The starting design was a nanobody that sat against a helix of the chaperone NapD from the Terrabacteria group, touching it with all three CDR loops.

NapD sequence: MVISSLVVETMPDRTDDVARELALREGVEVHETNGHKIVVTIEADTVDDSHDIASGFIGIEGVTGINLVYANFEDDPTLAEAGTR

Starting nanobody: EVQLLESGGGLVQPGGSLRLSCAASGFTAKYGLMSWVRQAPGKGPEWVSGITIRRGRTYYADSVKGRFTISRDNSKNTLYLQMNSLRAEDTAVYYCARHEYDPDTFQILGYYRGQGTLVTVSS

Here is the predicted structure of the unmutated complex.
Amino acid sequence: MVISSLVVETMPDRTDDVARELALREGVEVHETNGHKIVVTIEADTVDDSHDIASGFIGIEGVTGINLVYANFEDDPTLAEAGTR
Amino acid sequence: EVQLLESGGGLVQPGGSLRLSCAASGFTAKYGLMSWVRQAPGKGPEWVSGITIRRGRTYYADSVKGRFTISRDNSKNTLYLQMNSLRAEDTAVYYCARHEYDPDTFQILGYYRGQGTLVTVSS
Repeated sequence: MVISSLVVETMPDRTDDVARELALREGVEVHETNGHKIVVTIEADTVDDSHDIASGFIGIEGVTGINLVYANFEDDPTLAEAGTR
Repeated sequence: EVQLLESGGGLVQPGGSLRLSCAASGFTAKYGLMSWVRQAPGKGPEWVSGITIRRGRTYYADSVKGRFTISRDNSKNTLYLQMNSLRAEDTAVYYCARHEYDPDTFQILGYYRGQGTLVTVSS
């Protein structure tokens, strides 16, 4: 299980609508809206799933950007990374 | 050298069905979204449906849920929109669109759109 935190940027007049749409997405949780920026988390099984979910956000009218803030990959079963100590 | 080519539009009666196709070529990005976007006369563009490039997650606008189905055939690099129970308000030019992302930076790498195919729903 992978948890990522992102900031979704929006057009000023679309922020509330974008936040509502994001909250309907599976594995996506809206934590905070500050101006035209929305803090979300994505919970997915793998890093690839997390990227795939995030790539879908551009379809929401008013999204202008997506920025990764934090990711925890320790529980991704598809990665053989050095974080296993 | 990238290309998106829509087809399948036409005149149909209310309650009818159409299937739109979009042939994609020249694309190499592994992350992004393929979409259908429509524009009715005198109105702005309206996103209709999307499917993610990597995993094929599908999304629909509320106005088309239950009536339209997006799909793709990876062996032919073709995107489809099955439109059922068509209504007069579905009359629009339908565009195939593609957004591509860099998964390392989440930066938009490109936006591509075809020339569109006209769907007219009229009795």

Residues are numbered sequentially along each chain, not by an antibody scheme. Every structure and binding effect here was computed, not measured.

In CDR2, Arg54, Arg55 and Arg57 formed salt bridges with an acidic patch made of NapD's Asp48, Asp49 and Asp52. The binder's Leu33, His99 and Tyr101 gathered around NapD's Ile58, while Phe106 in CDR3 lay against a largely hydrophobic surface. Each mutant was built on the best design so far, called the template.

The first mutant, Tyr59→Phe/Tyr101→Val, was predicted to impair binding. Tyr59 had rested against NapD's Arg25, and Tyr101 against its Ser55 and Ile58. One swap removed a hydroxyl and the other a whole ring, but no reliable complex emerged to show which mattered.

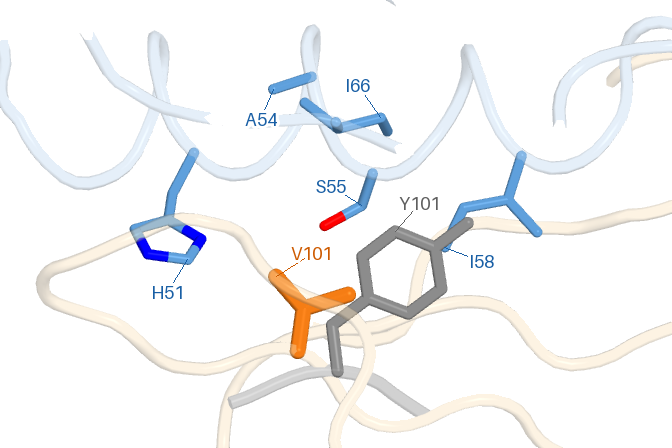
Tyr101→Val, with the old side chain in gray, the new one in orange and NapD residues, including Ser55 and Ile58, in blue. Throughout, dashed lines are the polar contacts of just the one model drawn; the text goes by what most predictions agree on, which may be fewer bonds.

With Gly32→His/Phe106→Trp, predicted affinity fell. The backbone of Gly32 had hydrogen-bonded to NapD's Ser55, and Phe106 had nestled among its Leu6, His51, Ala54, Ile66 and Leu68. Both swaps added bulk, so crowding is plausible, though the mutant's placement was uncertain.

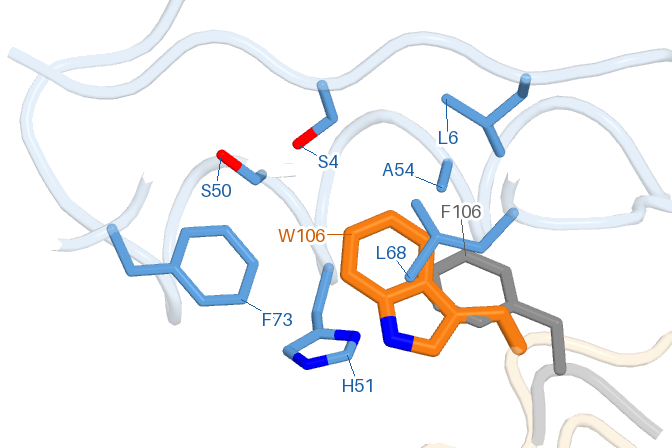
Phe106→Trp beside NapD's Leu6, His51, Ala54 and Leu68.

Arg55→Tyr/Tyr59→Ala weakened the modelled interaction. A neutral tyrosine could not reproduce Arg55's salt bridge to NapD's Asp49, and alanine offered little to lay against the target's Arg25. Either loss may have contributed.

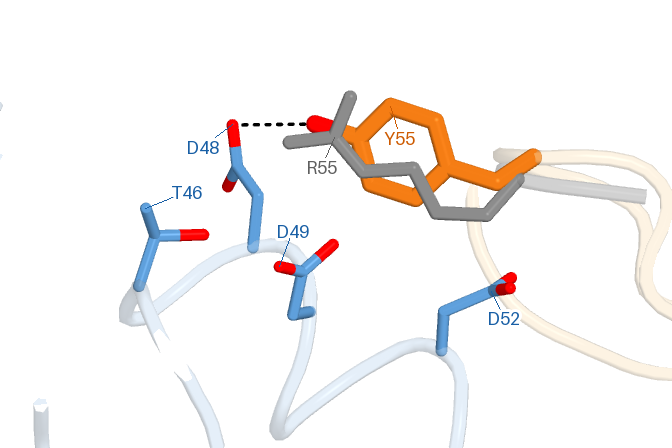
Arg55→Tyr near NapD's Asp48, Asp49 and Asp52.

The predicted effect of Tyr101→Gly/Phe106→Gln was negative. CDR3 gave up the rings that had covered NapD's Ile58 and the surface around its Leu6. Glycine has no side chain and glutamine is polar, so hydrophobic packing probably suffered.

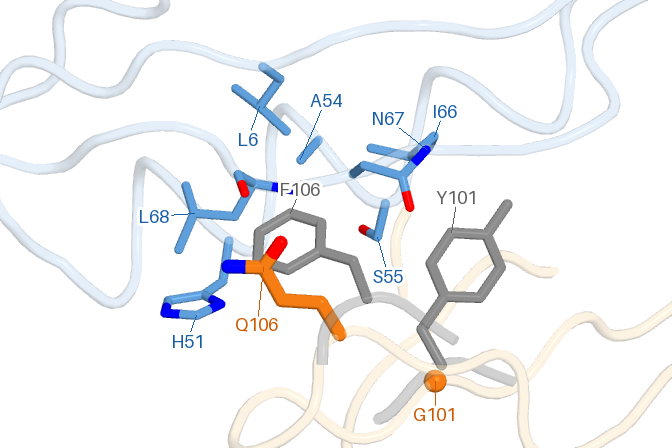
Tyr101→Gly/Phe106→Gln overlaid on the template's pose, near NapD's Leu6, His51 and Ser55.

Phe106→Leu/Ile108→Leu was predicted to diminish binding. Phe106 had made broad contact, whereas Ile108 had only grazed NapD's Ile58. Leucine may have fitted the ring's site poorly, but the swaps were not tested separately.

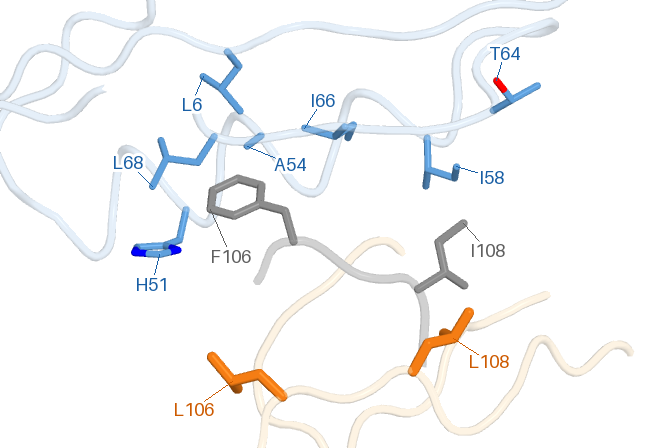
Phe106→Leu/Ile108→Leu overlaid on the template's pose, with NapD's Leu6, Ile58 and Leu68.

Predicted affinity dropped for Tyr59→Phe/Tyr101→Ala, leaving the starting design as the template. Alanine was probably too short to reach NapD's Ser55 and Ile58 as Tyr101 had, although the hydroxyl lost near the target's Arg25 could also have counted.

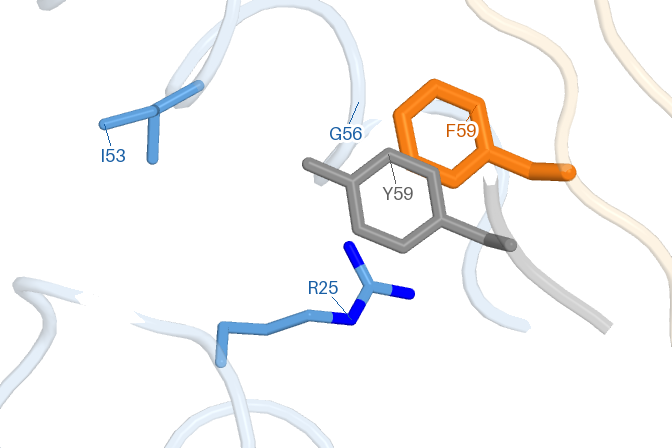
Tyr59→Phe beside NapD's Arg25, Ile53 and Gly56.

The single swap Arg54→Leu made the modelled interaction far stronger, and this mutant became the template. Arginine had formed a salt bridge with NapD's Asp48. Leucine packed against that residue instead and kept the backbone hydrogen bond to the target's Asp52, while the binder's Lys30 took over the pairing with Asp48. The interface thus seems to have gained packing while keeping a charge partner, perhaps also easing repulsion among the CDR2 arginines.

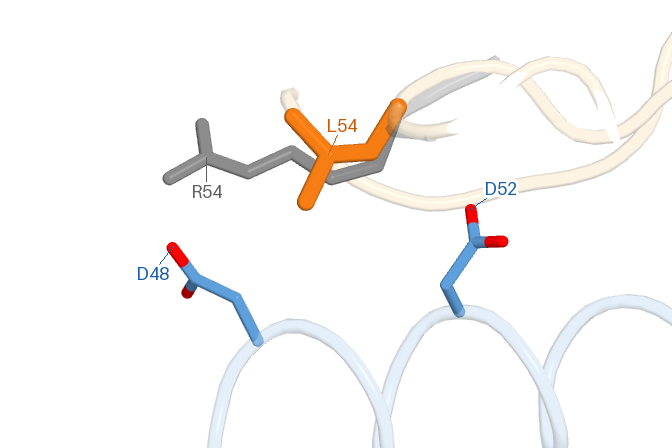
Arg54→Leu next to NapD's Asp48 and Asp52.

Thr52→Lys/Tyr59→Gln had a strongly negative predicted effect. The binder's Thr52 had hydrogen-bonded to and packed against NapD's Asp52. Lysine might seem a natural partner for aspartate, but it may have been too long for this spot. The ring against the target's Arg25 was lost as well.

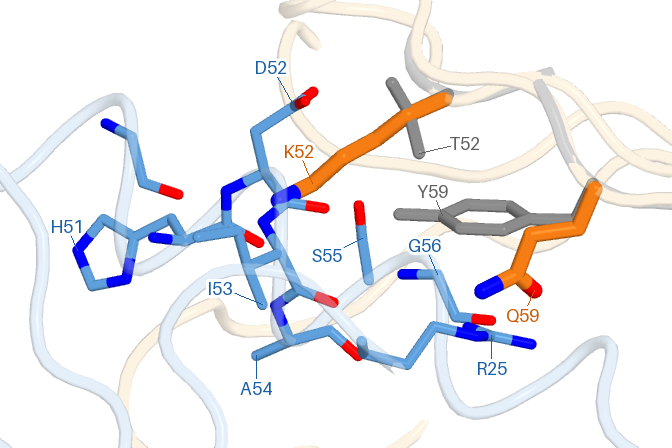
Thr52→Lys/Tyr59→Gln overlaid on the template's pose, near NapD's Arg25 and Asp52.

With Tyr31→Lys, predicted affinity fell sharply. The tyrosine had hydrogen-bonded to NapD's Asp48 and lain against both that residue and its His51. A flexible lysine lacks that flat surface, and the mutant could not be placed with confidence.

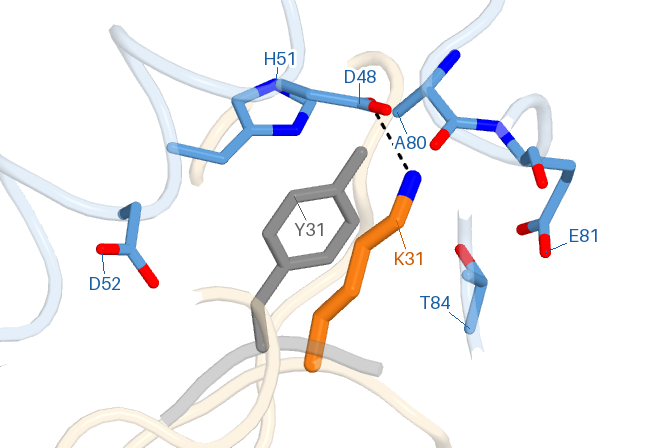
Tyr31→Lys with NapD's Asp48, His51 and Asp52.

Tyr31→Arg was predicted to impair binding severely too. Neither positive side chain could stand in for tyrosine beside NapD's Asp48, which suggests that the ring and its hydroxyl mattered more here than opposite charge.

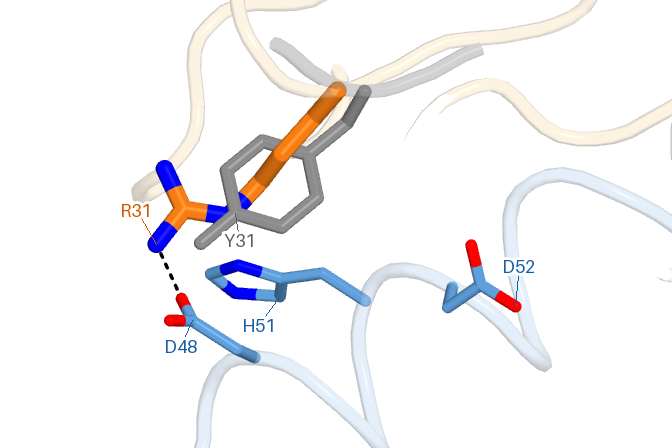
Tyr31→Arg with NapD's Asp48, His51 and Asp52.

After Phe106→Ser, the modelled interaction became much weaker. In this template the ring had touched NapD's Ser4, Leu6, His51, Leu68 and Phe73. Small, polar serine presumably left that surface uncovered, and because the swap came alone, the loss could be traced to position 106.

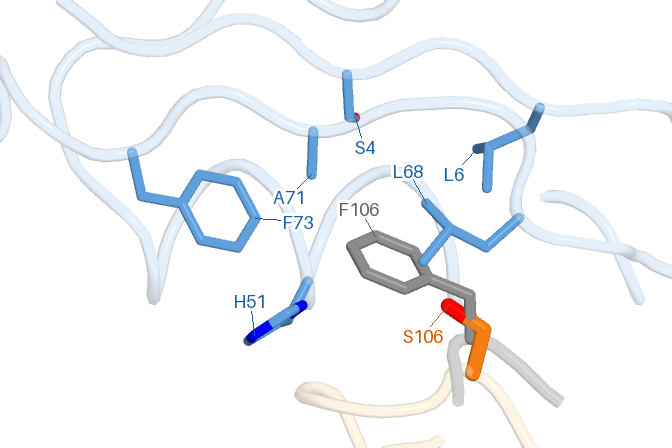
Phe106→Ser overlaid on the template's pose, among NapD's Leu6, His51, Leu68 and Phe73.

Tyr31→Gly/His99→Met was predicted to diminish binding greatly. Glycine removed the side chain that had met NapD's Asp48 and His51, which could be explanation enough given the earlier Tyr31 swaps. The effect of replacing His99, against the target's Ile58, remained unresolved.

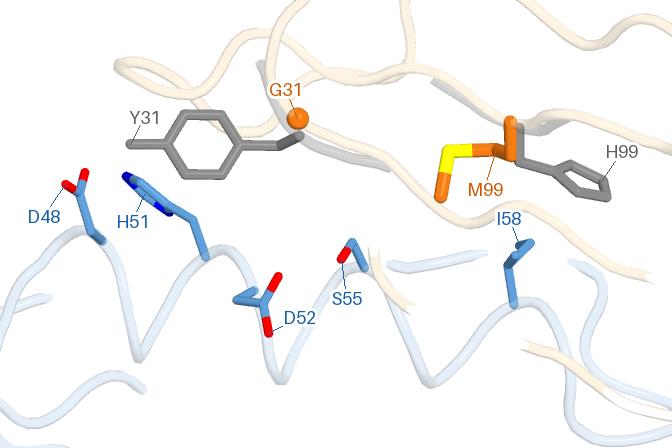
Tyr31→Gly/His99→Met overlaid on the template's pose, with NapD's Asp48, His51 and Ile58.

For Thr52→His/Leu54→Lys, the predicted effect was large and negative. A bulky ring replaced the threonine bonded to NapD's Asp52, and positive charge returned where leucine had packed against its Asp48. Either change could have unsettled CDR2, but there was no dependable structure to inspect.

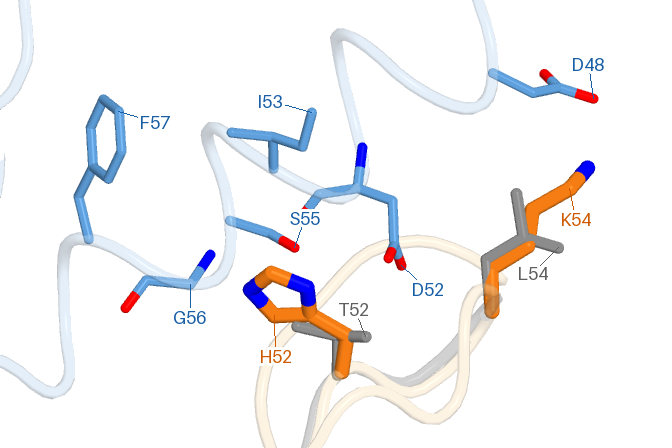
Thr52→His/Leu54→Lys overlaid on the template's pose, near NapD's Asp48, Asp52 and Ser55.

Predicted affinity rose with Ile53→Thr/Tyr101→Leu, and both swaps were carried forward. Leu101 met NapD's Ala54 and Ser55 just as tyrosine had in the template, and binder residue 53 still only brushed the target's Asp52. The binder's Thr52 gained contact with NapD's Ser55, hinting at a closer fit, but the contacts did not clearly explain the gain.

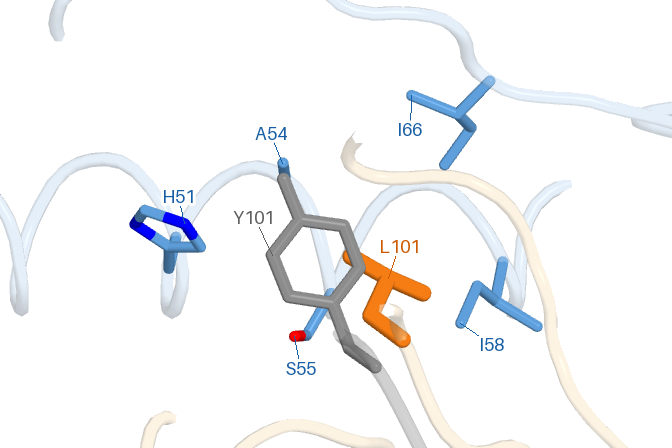
Tyr101→Leu beside NapD's Ala54, Ser55 and Ile58.

Phe106→Tyr/Leu109→Ser was predicted to boost binding and became the template. Tyrosine kept the ring's contacts with NapD's Leu6, Ser50, His51, Ala54 and Leu68 and added a hydrogen bond to that Ser50. Binder residue 109 had no lasting target contact before or after. The new bond is an appealing explanation, although a contribution from Ser109 cannot be excluded.

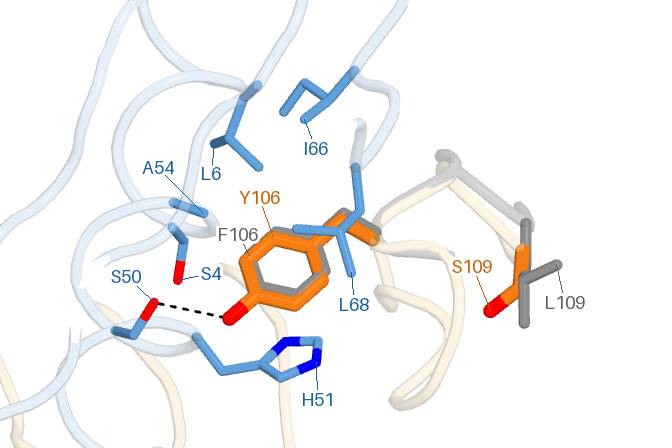
Phe106→Tyr/Leu109→Ser, shown with NapD's Leu6, Ser50, His51 and Leu68.

Arg57→Thr/Tyr106→Met left predicted affinity about unchanged and was not kept. Thr57 hydrogen-bonded to NapD's Asp52, replacing salt bridges to its Asp49 and Asp52 and contact with its Ile53. Met106 preserved most of the ring's packing without the bond to the target's Ser50, and the binder's Leu54 lost its backbone bond to Asp52. The contacts did not explain why these losses cost so little.

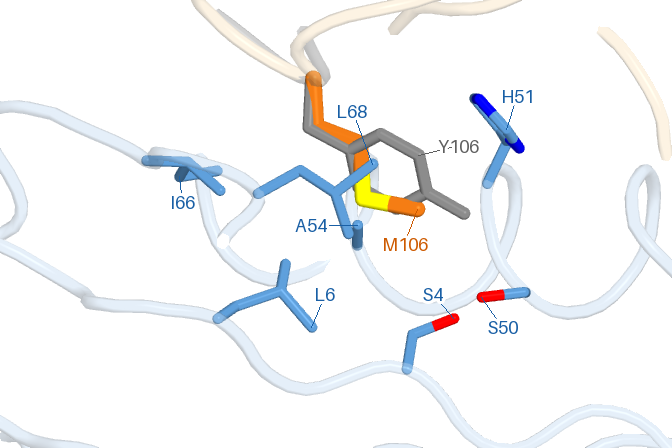
Tyr106→Met among NapD's Leu6, Ser50, His51 and Leu68.

The best design overall carried Ile53→Thr/Arg54→Leu/Tyr101→Leu/Phe106→Tyr/Leu109→Ser and was predicted to bind far better than the start. In its confidently modelled interface, the binder's Thr105 also made a backbone-to-backbone hydrogen bond with NapD's Leu68, and the binder's Gln107 bonded to the target's Asn67.

Final nanobody: EVQLLESGGGLVQPGGSLRLSCAASGFTAKYGLMSWVRQAPGKGPEWVSGITTLRGRTYYADSVKGRFTISRDNSKNTLYLQMNSLRAEDTAVYYCARHELDPDTYQISGYYRGQGTLVTVSS

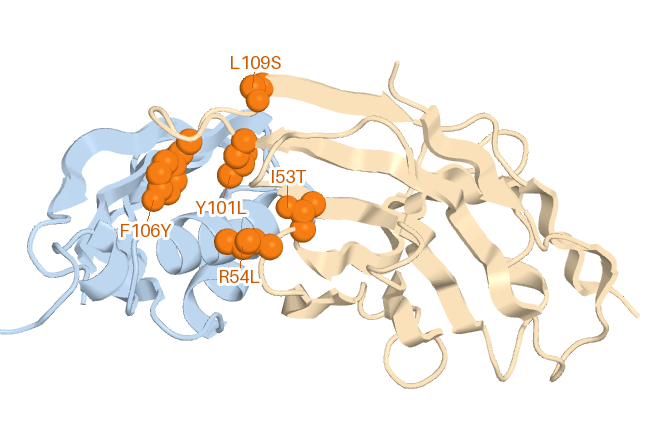
The final complex, with NapD in pale blue, the nanobody in pale orange and side chains that differ from the start as orange spheres.

Against NapD's acidic patch, the predictions favored a mixture of charge and packing: salt bridges from binder residues Lys30, Arg55 and Arg57 (the last apparently replaceable), tyrosine at 31, a small hydrogen-bonding threonine at 52, and leucine rather than arginine at 54. In CDR3 they favored leucine at 101 and a large side chain at 106 covering the surface around NapD's Leu6 and Leu68, with tyrosine also reaching its Ser50.

The clearest things to avoid were a positive residue in place of the binder's Tyr31 and serine at 106. Paired swaps also argued, less directly, against bulk at binder positions 32 and 52 and short side chains at 101. Even facing an acidic surface, the predictions rewarded positive charge only in particular places.